Researcher: The target is N-acetyltransferase GCN5 from Alphaproteobacteria, possibly just one domain of it: MALFPRKREFVVRPLEVADSLVLADMHAEDFARPWSDAEFESLLTQEGVFGFAVSEIGRKPPQLAGFVLARQAADEGEILTILVARNQRRHGLGRQLMDAVLFRMHGDRAAALFLEVDETNAAAIALYRRLGFRQVGGRPDYYRDANGRRTSAIVMRRDLR

The starting minibinder is: DLSMDEEQARRLFRRLVRLVLRRDPNVSKSKAASLVRMYARLYLEQRGFAEESIEKIMAAIDEFLKEELGAFMEEFRRENR

Predicted structure:
């Protein structure tokens, strides 16, 4: 059966408050200034905040491979954070998470979705352009890497209506 | 493979008790224990711990539930009143 590789399949589900600890620990692995479990809990209980997790089907135990958190206020939304675990990248999971957000916000009659992305993250920027986002601004010295160096954010927008 | 020593397991336990109490400050000890057990297992599964490790960590969580839950719930409630 070595030449019949099992297709790796992933499922997306809504985030719940109980996910806060997993989200915080995953966030701390990738971000210099991570958010705490209390901060994730606070966000997940706020009106207009929602999110999705993606996990691999058939893995035992199932492992959370990534997540996205978004906020909608009135008819505009923003991505608060998105993360795919380092060992799970290149499986289209960032796209699956973004598709879930876009579907939810379209159903909620949102007009636009905004995000900020590190200017050096060419893969994420390319994904967002394929998803219909375009650059509308920037934030100088917005991000900080592990060495304390600052990079700029690109602000991107997608019209939903 | 991921692993967790006793102090890490105690920290997970305490984080989960705080989560349960923040969402339902008046929760019974029996229900809090059930929720903490359930959430601990879900956390360990979602973080990718192997089943053998989960069983060992859950045994530690069960001991903390027996020996520490009541006192910790009282401490939390006192500090948040």
């Amino acid at each position: 059966m070595a030449l019949f590789p099992r297709k790796r399949e992933f499922v997306v589900r809504p985030l719940e408050v109980a996910d806060s600890l997993v989200l915080a620990d995953m966030h701390a692995e990738d971000f210099a200034r991570p958010w705490s479990d209390a901060e994730f809990e606070s966000l997940l209980t706020q009106e207009g905040v929602f999110g999705f997790a993606v996990s691999e089907i058939g893995r035992k135990p199932p492992q959370l491979a990534g997540f996205v958190l978004a906020r909608q206020a009135a008819d505009e939304g923003e991505i608060l954070t998105i993360l795919v675990a380092r060992n799970q990248r290149r499986h289209g999971l960032g796209r699956q998470l973004m598709d879930a957000v876009l579907f939810r916000m379209h159903g909620d009659r949102a007009a636009a979705l905004f995000l900020e992305v590190d200017e050096t993250n060419a893969a994420a920027i390319a994904l967002y352009r394929r998803l219909g986002f375009r650059q509308v601004g920037g934030r100088p010295d917005y991000y900080r890497d592990a060495n304390g160096r600052r990079t700029s954010a690109i602000v991107m927008r997608r019209d939903l209506r | 493979d991921l692993s967790m020593d006793e102090e890490q397991a105690r920290r997970l336990f305490r984080r989960l008790v705080r989560l349960v109490l923040r969402r339902d400050p008046n929760v019974s000890k029996s229900k809090a224990a059930s929720l903490v057990r359930m959430y601990a297992r879900l956390y360990l599964e979602q973080r990718g711990f192997a089943e053998e490790s989960i069983e060992k960590i859950m045994a530690a969580i069960d001991e903390f539930l027996k020996e520490e839950l009541g006192a910790f719930m009282e401490e939390f409630r006192r500090e948040n009143r």

Modeller: Every structure and every mutation's effect here is computed rather than measured.

Researcher: For the first trial, does R22K+E45D improve the binder's affinity for the target?

Modeller: No, predicted affinity drops. Lysine keeps the positive charge in the binder's first helix, and aspartate keeps the negative charge in its second. Neither this variant nor the starting design docks convincingly, so contacts can't explain the drop. The starting design remains the current lead.

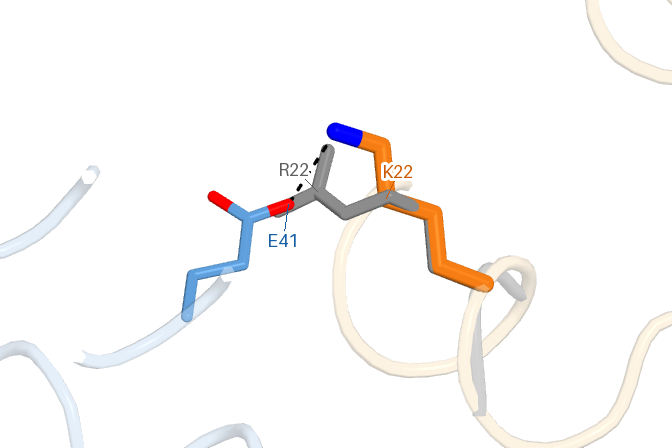
R22K near target Glu41, with the old binder laid onto the new pose; the old side chain is gray, the new one orange and the target blue. Only one of the repeated predictions is pictured each time, with dashes for its possible hydrogen bonds; the text follows the consensus of the predictions, so the two can differ.

Researcher: Does binding get worse or better with S53R+A60M?

Modeller: Most likely neither, by the prediction. Both mutations put longer side chains on the third helix, one charged and one hydrophobic, but the binder still has no reliable placement. Neither is kept.

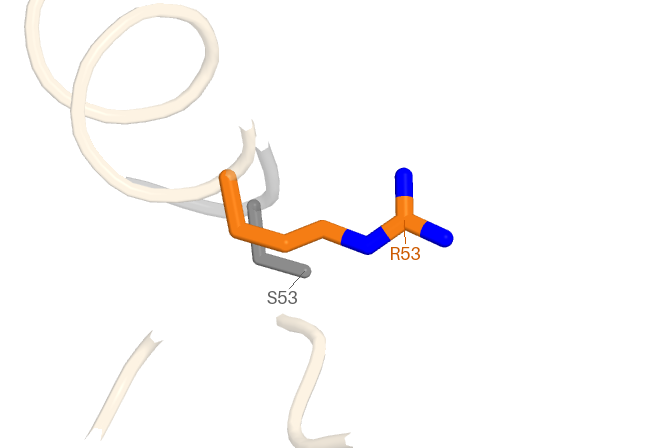
S53R, with no target residue close enough to draw.

Researcher: Tell me whether E7A affects how the binder binds.

Modeller: It doesn't appear to in the model. The first helix loses a negative charge, and the new alanine makes no consistent contact with the target. The current lead stays.

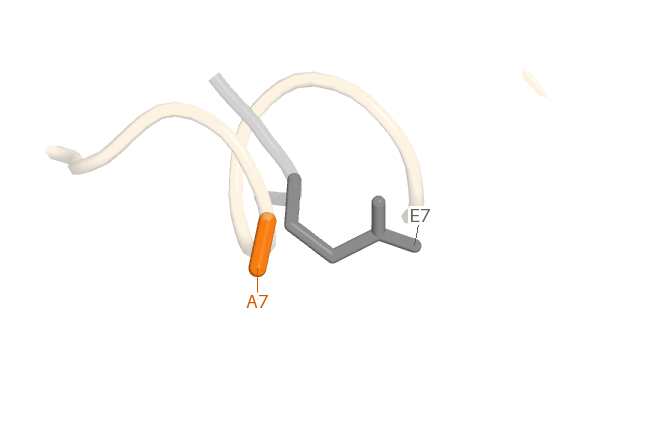
E7A, with no target residue within drawing range.

Researcher: Does S30E improve affinity?

Modeller: No, predicted affinity is steady. A small polar residue in the second helix becomes acidic, but the docking is uncertain with either, and the mutation is dropped.

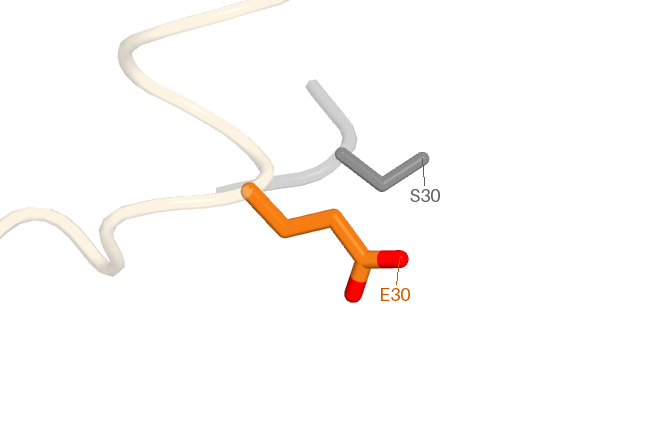
S30E, with no target residue near enough to show.

Researcher: Is binding worse or better with Y43I?

Modeller: Probably neither, as computed. Ile43, in the binder's second helix, rests against target Leu21 and Asp25, whereas the current lead has no dependable pose to compare. A branched hydrocarbon suits leucine but offers aspartate no hydrogen bond, which may limit its value. Tyrosine stays.

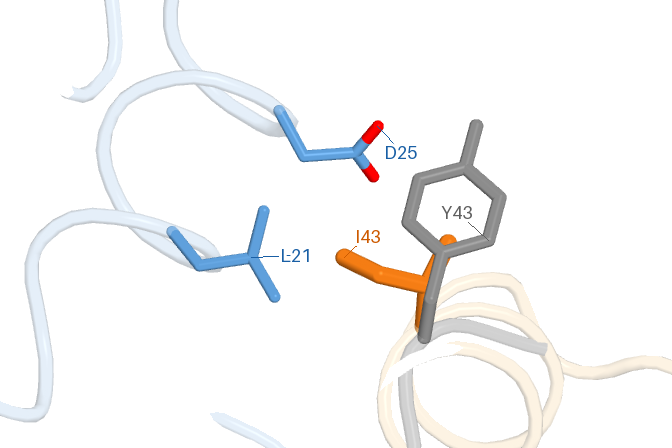
Y43I beside target Leu21 and Asp25, with the old binder laid onto the new pose.

Researcher: Does E7A+Q46L affect binding?

Modeller: It seems to: predicted binding improves. Where the binder had no settled position, Leu46 in its second helix now nestles against target Val22 and Leu64, and its backbone hydrogen-bonds to that of Leu64. Ala7 has no lasting contact and changed little alone, so Q46L is the likely cause. I infer that leucine suits these hydrophobic neighbours better than polar glutamine does. Both mutations enter the current lead.

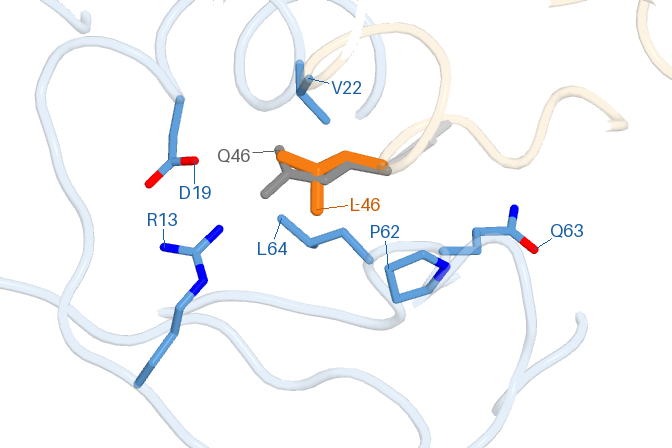
Q46L among target residues including Val22, Gln63 and Leu64.

Researcher: Does R11N improve affinity?

Modeller: Yes, predicted affinity improves. A long, positive side chain in the first helix becomes short and neutral. Neither residue touches the target consistently, so the contacts leave the gain unexplained. Asn11 is carried forward.

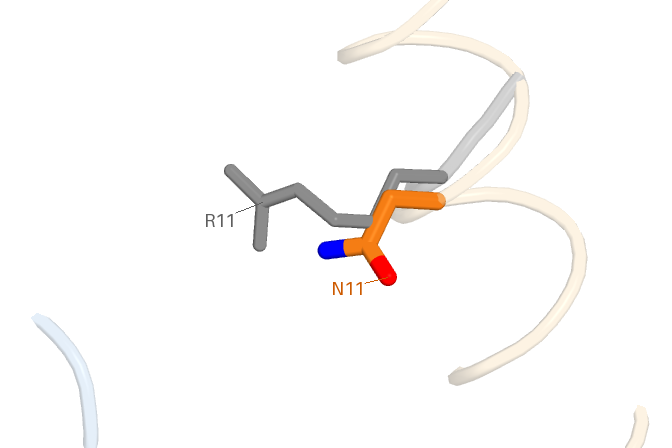
R11N, with no target residue close enough to draw.

Researcher: Worse or better with E55Q?

Modeller: Most likely neither, the model suggests. This removes a charge from the third helix while keeping the side chain's size. Neither form engages the target, and Glu55 stays.

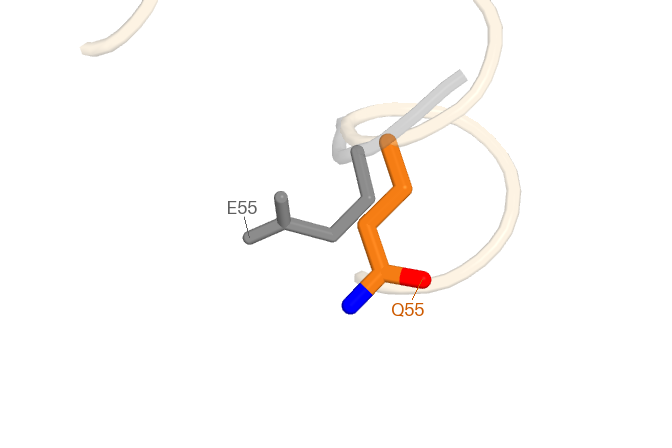
E55Q, with no target residue within drawing range.

Researcher: Tell me whether R15Q+E45N affects binding.

Modeller: It seems to: predicted binding weakens sharply. In the current lead, Arg15 on the first helix lies against target Leu21 and forms salt bridges with Asp25 and Asp37, while the binder's Glu45 touches target Pro61. With both replaced by neutral amides, the binder no longer docks reliably. Losing the salt bridges is a plausible cause, but this trial can't separate the two mutations. Both are discarded.

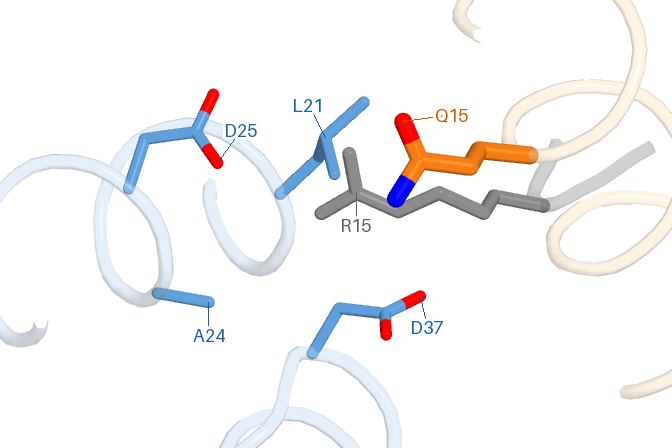
R15Q with target Leu21, Ala24, Asp25 and Asp37.

Researcher: Does E45D alone improve affinity?

Modeller: No, computed affinity holds steady. The shorter aspartate keeps the charge and still meets target Pro61, so that contact apparently doesn't need glutamate's length. The current lead keeps Glu45.

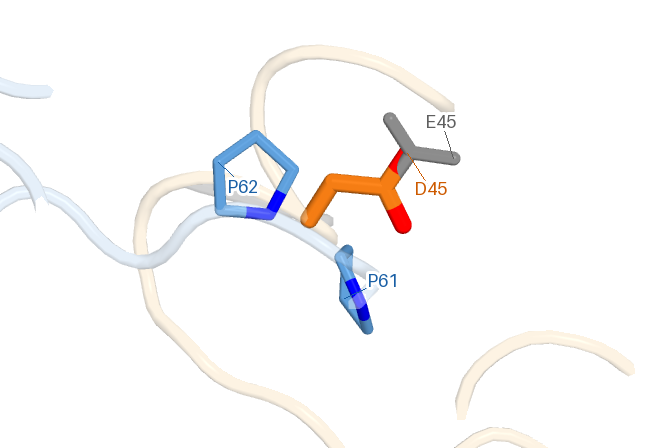
E45D next to target Pro61 and Pro62.

Researcher: Does binding get worse or better with R15H?

Modeller: Much worse, the prediction says. The binder again loses its defined pose, this time through a single mutation. Histidine is shorter than arginine and mostly uncharged at neutral pH, so it probably can't bridge target Asp25 and Asp37. Glutamine also lacks that charge and reach, which fits the earlier loss. Arg15 stays.

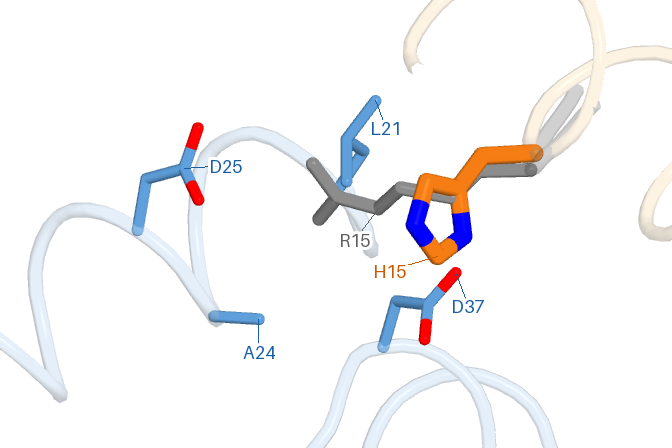
R15H with target Leu21, Ala24, Asp25 and Asp37.

Researcher: Does R23Q affect binding?

Modeller: It seems to: modelled binding improves. Arg23, in the binder's first helix, leans on target Val17. Glutamine keeps that contact and adds a hydrogen bond to target Glu41. Arginine might look the natural partner for an acid, but the shorter amide seems better placed to meet this one. Gln23 joins the current lead.

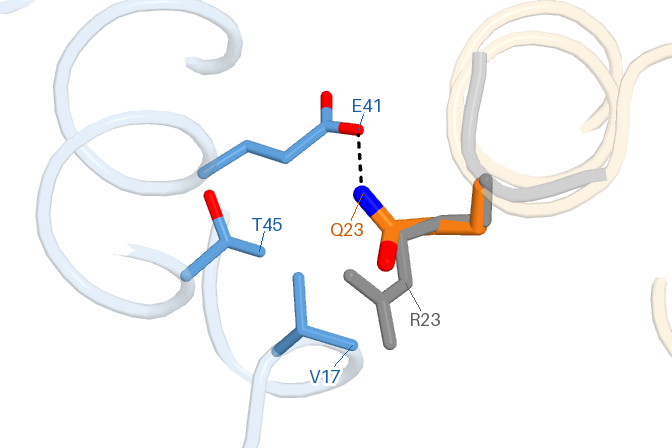
R23Q near target Val17, Glu41 and Thr45.

Researcher: Does L19F improve affinity?

Modeller: Yes, affinity is predicted to improve. Leu19, also in the first helix, touches only target Glu41. Phenylalanine keeps that and reaches Val17, Ala18 and Leu21 as well, while the binder's Arg15 gains a hydrogen bond to the backbone of Leu21. The broad ring probably covers this hydrophobic patch more fully. Phe19 is carried forward.

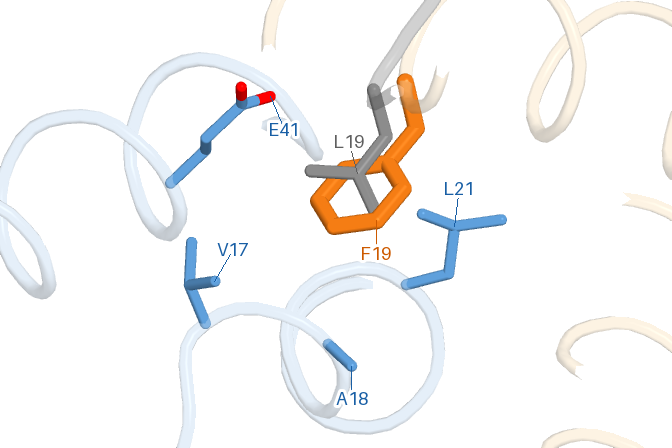
L19F against target Val17, Ala18, Leu21 and Glu41.

Researcher: Worse or better with A50E?

Modeller: Most likely neither, as modelled. Position 50 is in the loop between the binder's second and third helices, and neither alanine nor the larger, acidic glutamate keeps hold of the target. Alanine stays.

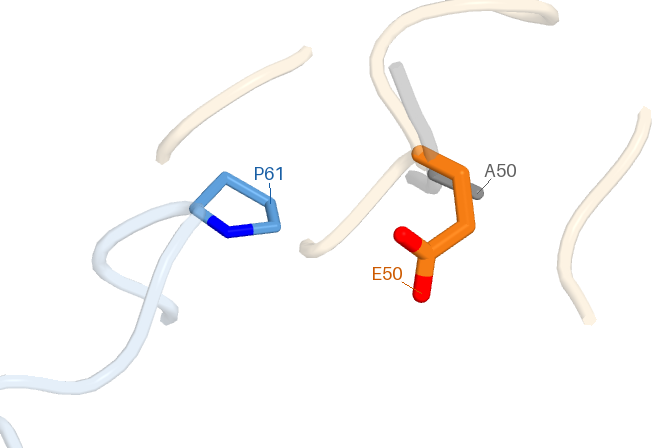
A50E, with target Pro61 nearby.

Researcher: Tell me whether D62E affects binding.

Modeller: It doesn't appear to in the prediction. Lengthening this third-helix acid gives it no stable contact. Elsewhere, the binder's Arg22 picks up a contact with target Ala38, without evident benefit. The mutation isn't kept.

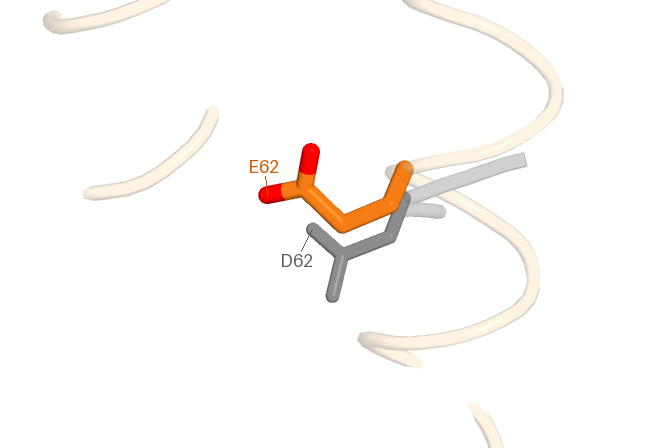
D62E, with no target residue near enough to show.

Researcher: Which design is best overall?

Modeller: The one carrying E7A+R11N+L19F+R23Q+Q46L. It is predicted to bind far better than the starting design, and its modelled interface is well defined. Its sequence is: DLSMDEAQARNLFRRLVRFVLRQDPNVSKSKAASLVRMYARLYLELRGFAEESIEKIMAAIDEFLKEELGAFMEEFRRENR

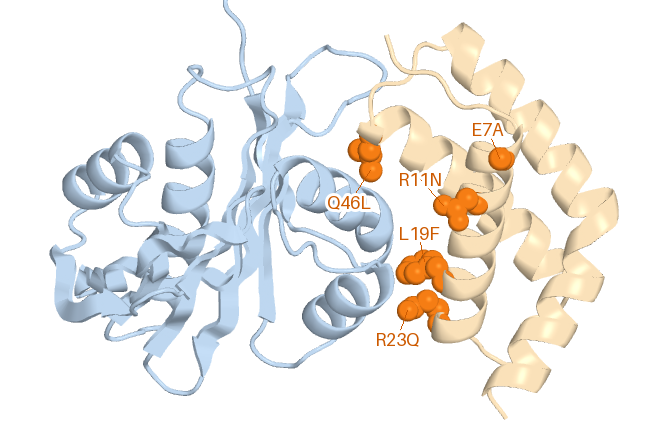
The final complex, with the target pale blue, the binder pale orange and the side chains that differ from the start as orange spheres.

Researcher: What does this target want from a binder?

Modeller: The predictions favor hydrophobic cover for the target's helical patch of Val17, Ala18, Leu21 and Val22, with polar partners for the surrounding acids.

On the binder's first helix, that means arginine at 15 for target Asp25 and Asp37, a large aromatic at 19 over the patch, and glutamine at 23 for Glu41. Leu16 adds packing on Leu21, and Arg22 forms a salt bridge with Glu41.

On the second helix, the predictions favor leucine at 46, against target Val22 and Leu64, and either acid at 45 beside Pro61. The binder's Tyr39 touches target Ala18, while Tyr43 covers Leu21 and Val22 and hydrogen-bonds to Asp25. Its Arg47 pairs with target Glu29 and makes a backbone hydrogen bond to Gln63. Those three roles rest on the final model rather than on mutations made in that setting.

Away from the interface, asparagine is favored over arginine at 11 for unclear reasons, and the third-helix and loop mutations make little predicted difference. Above all, the predictions argue against replacing Arg15 with a shorter, uncharged side chain.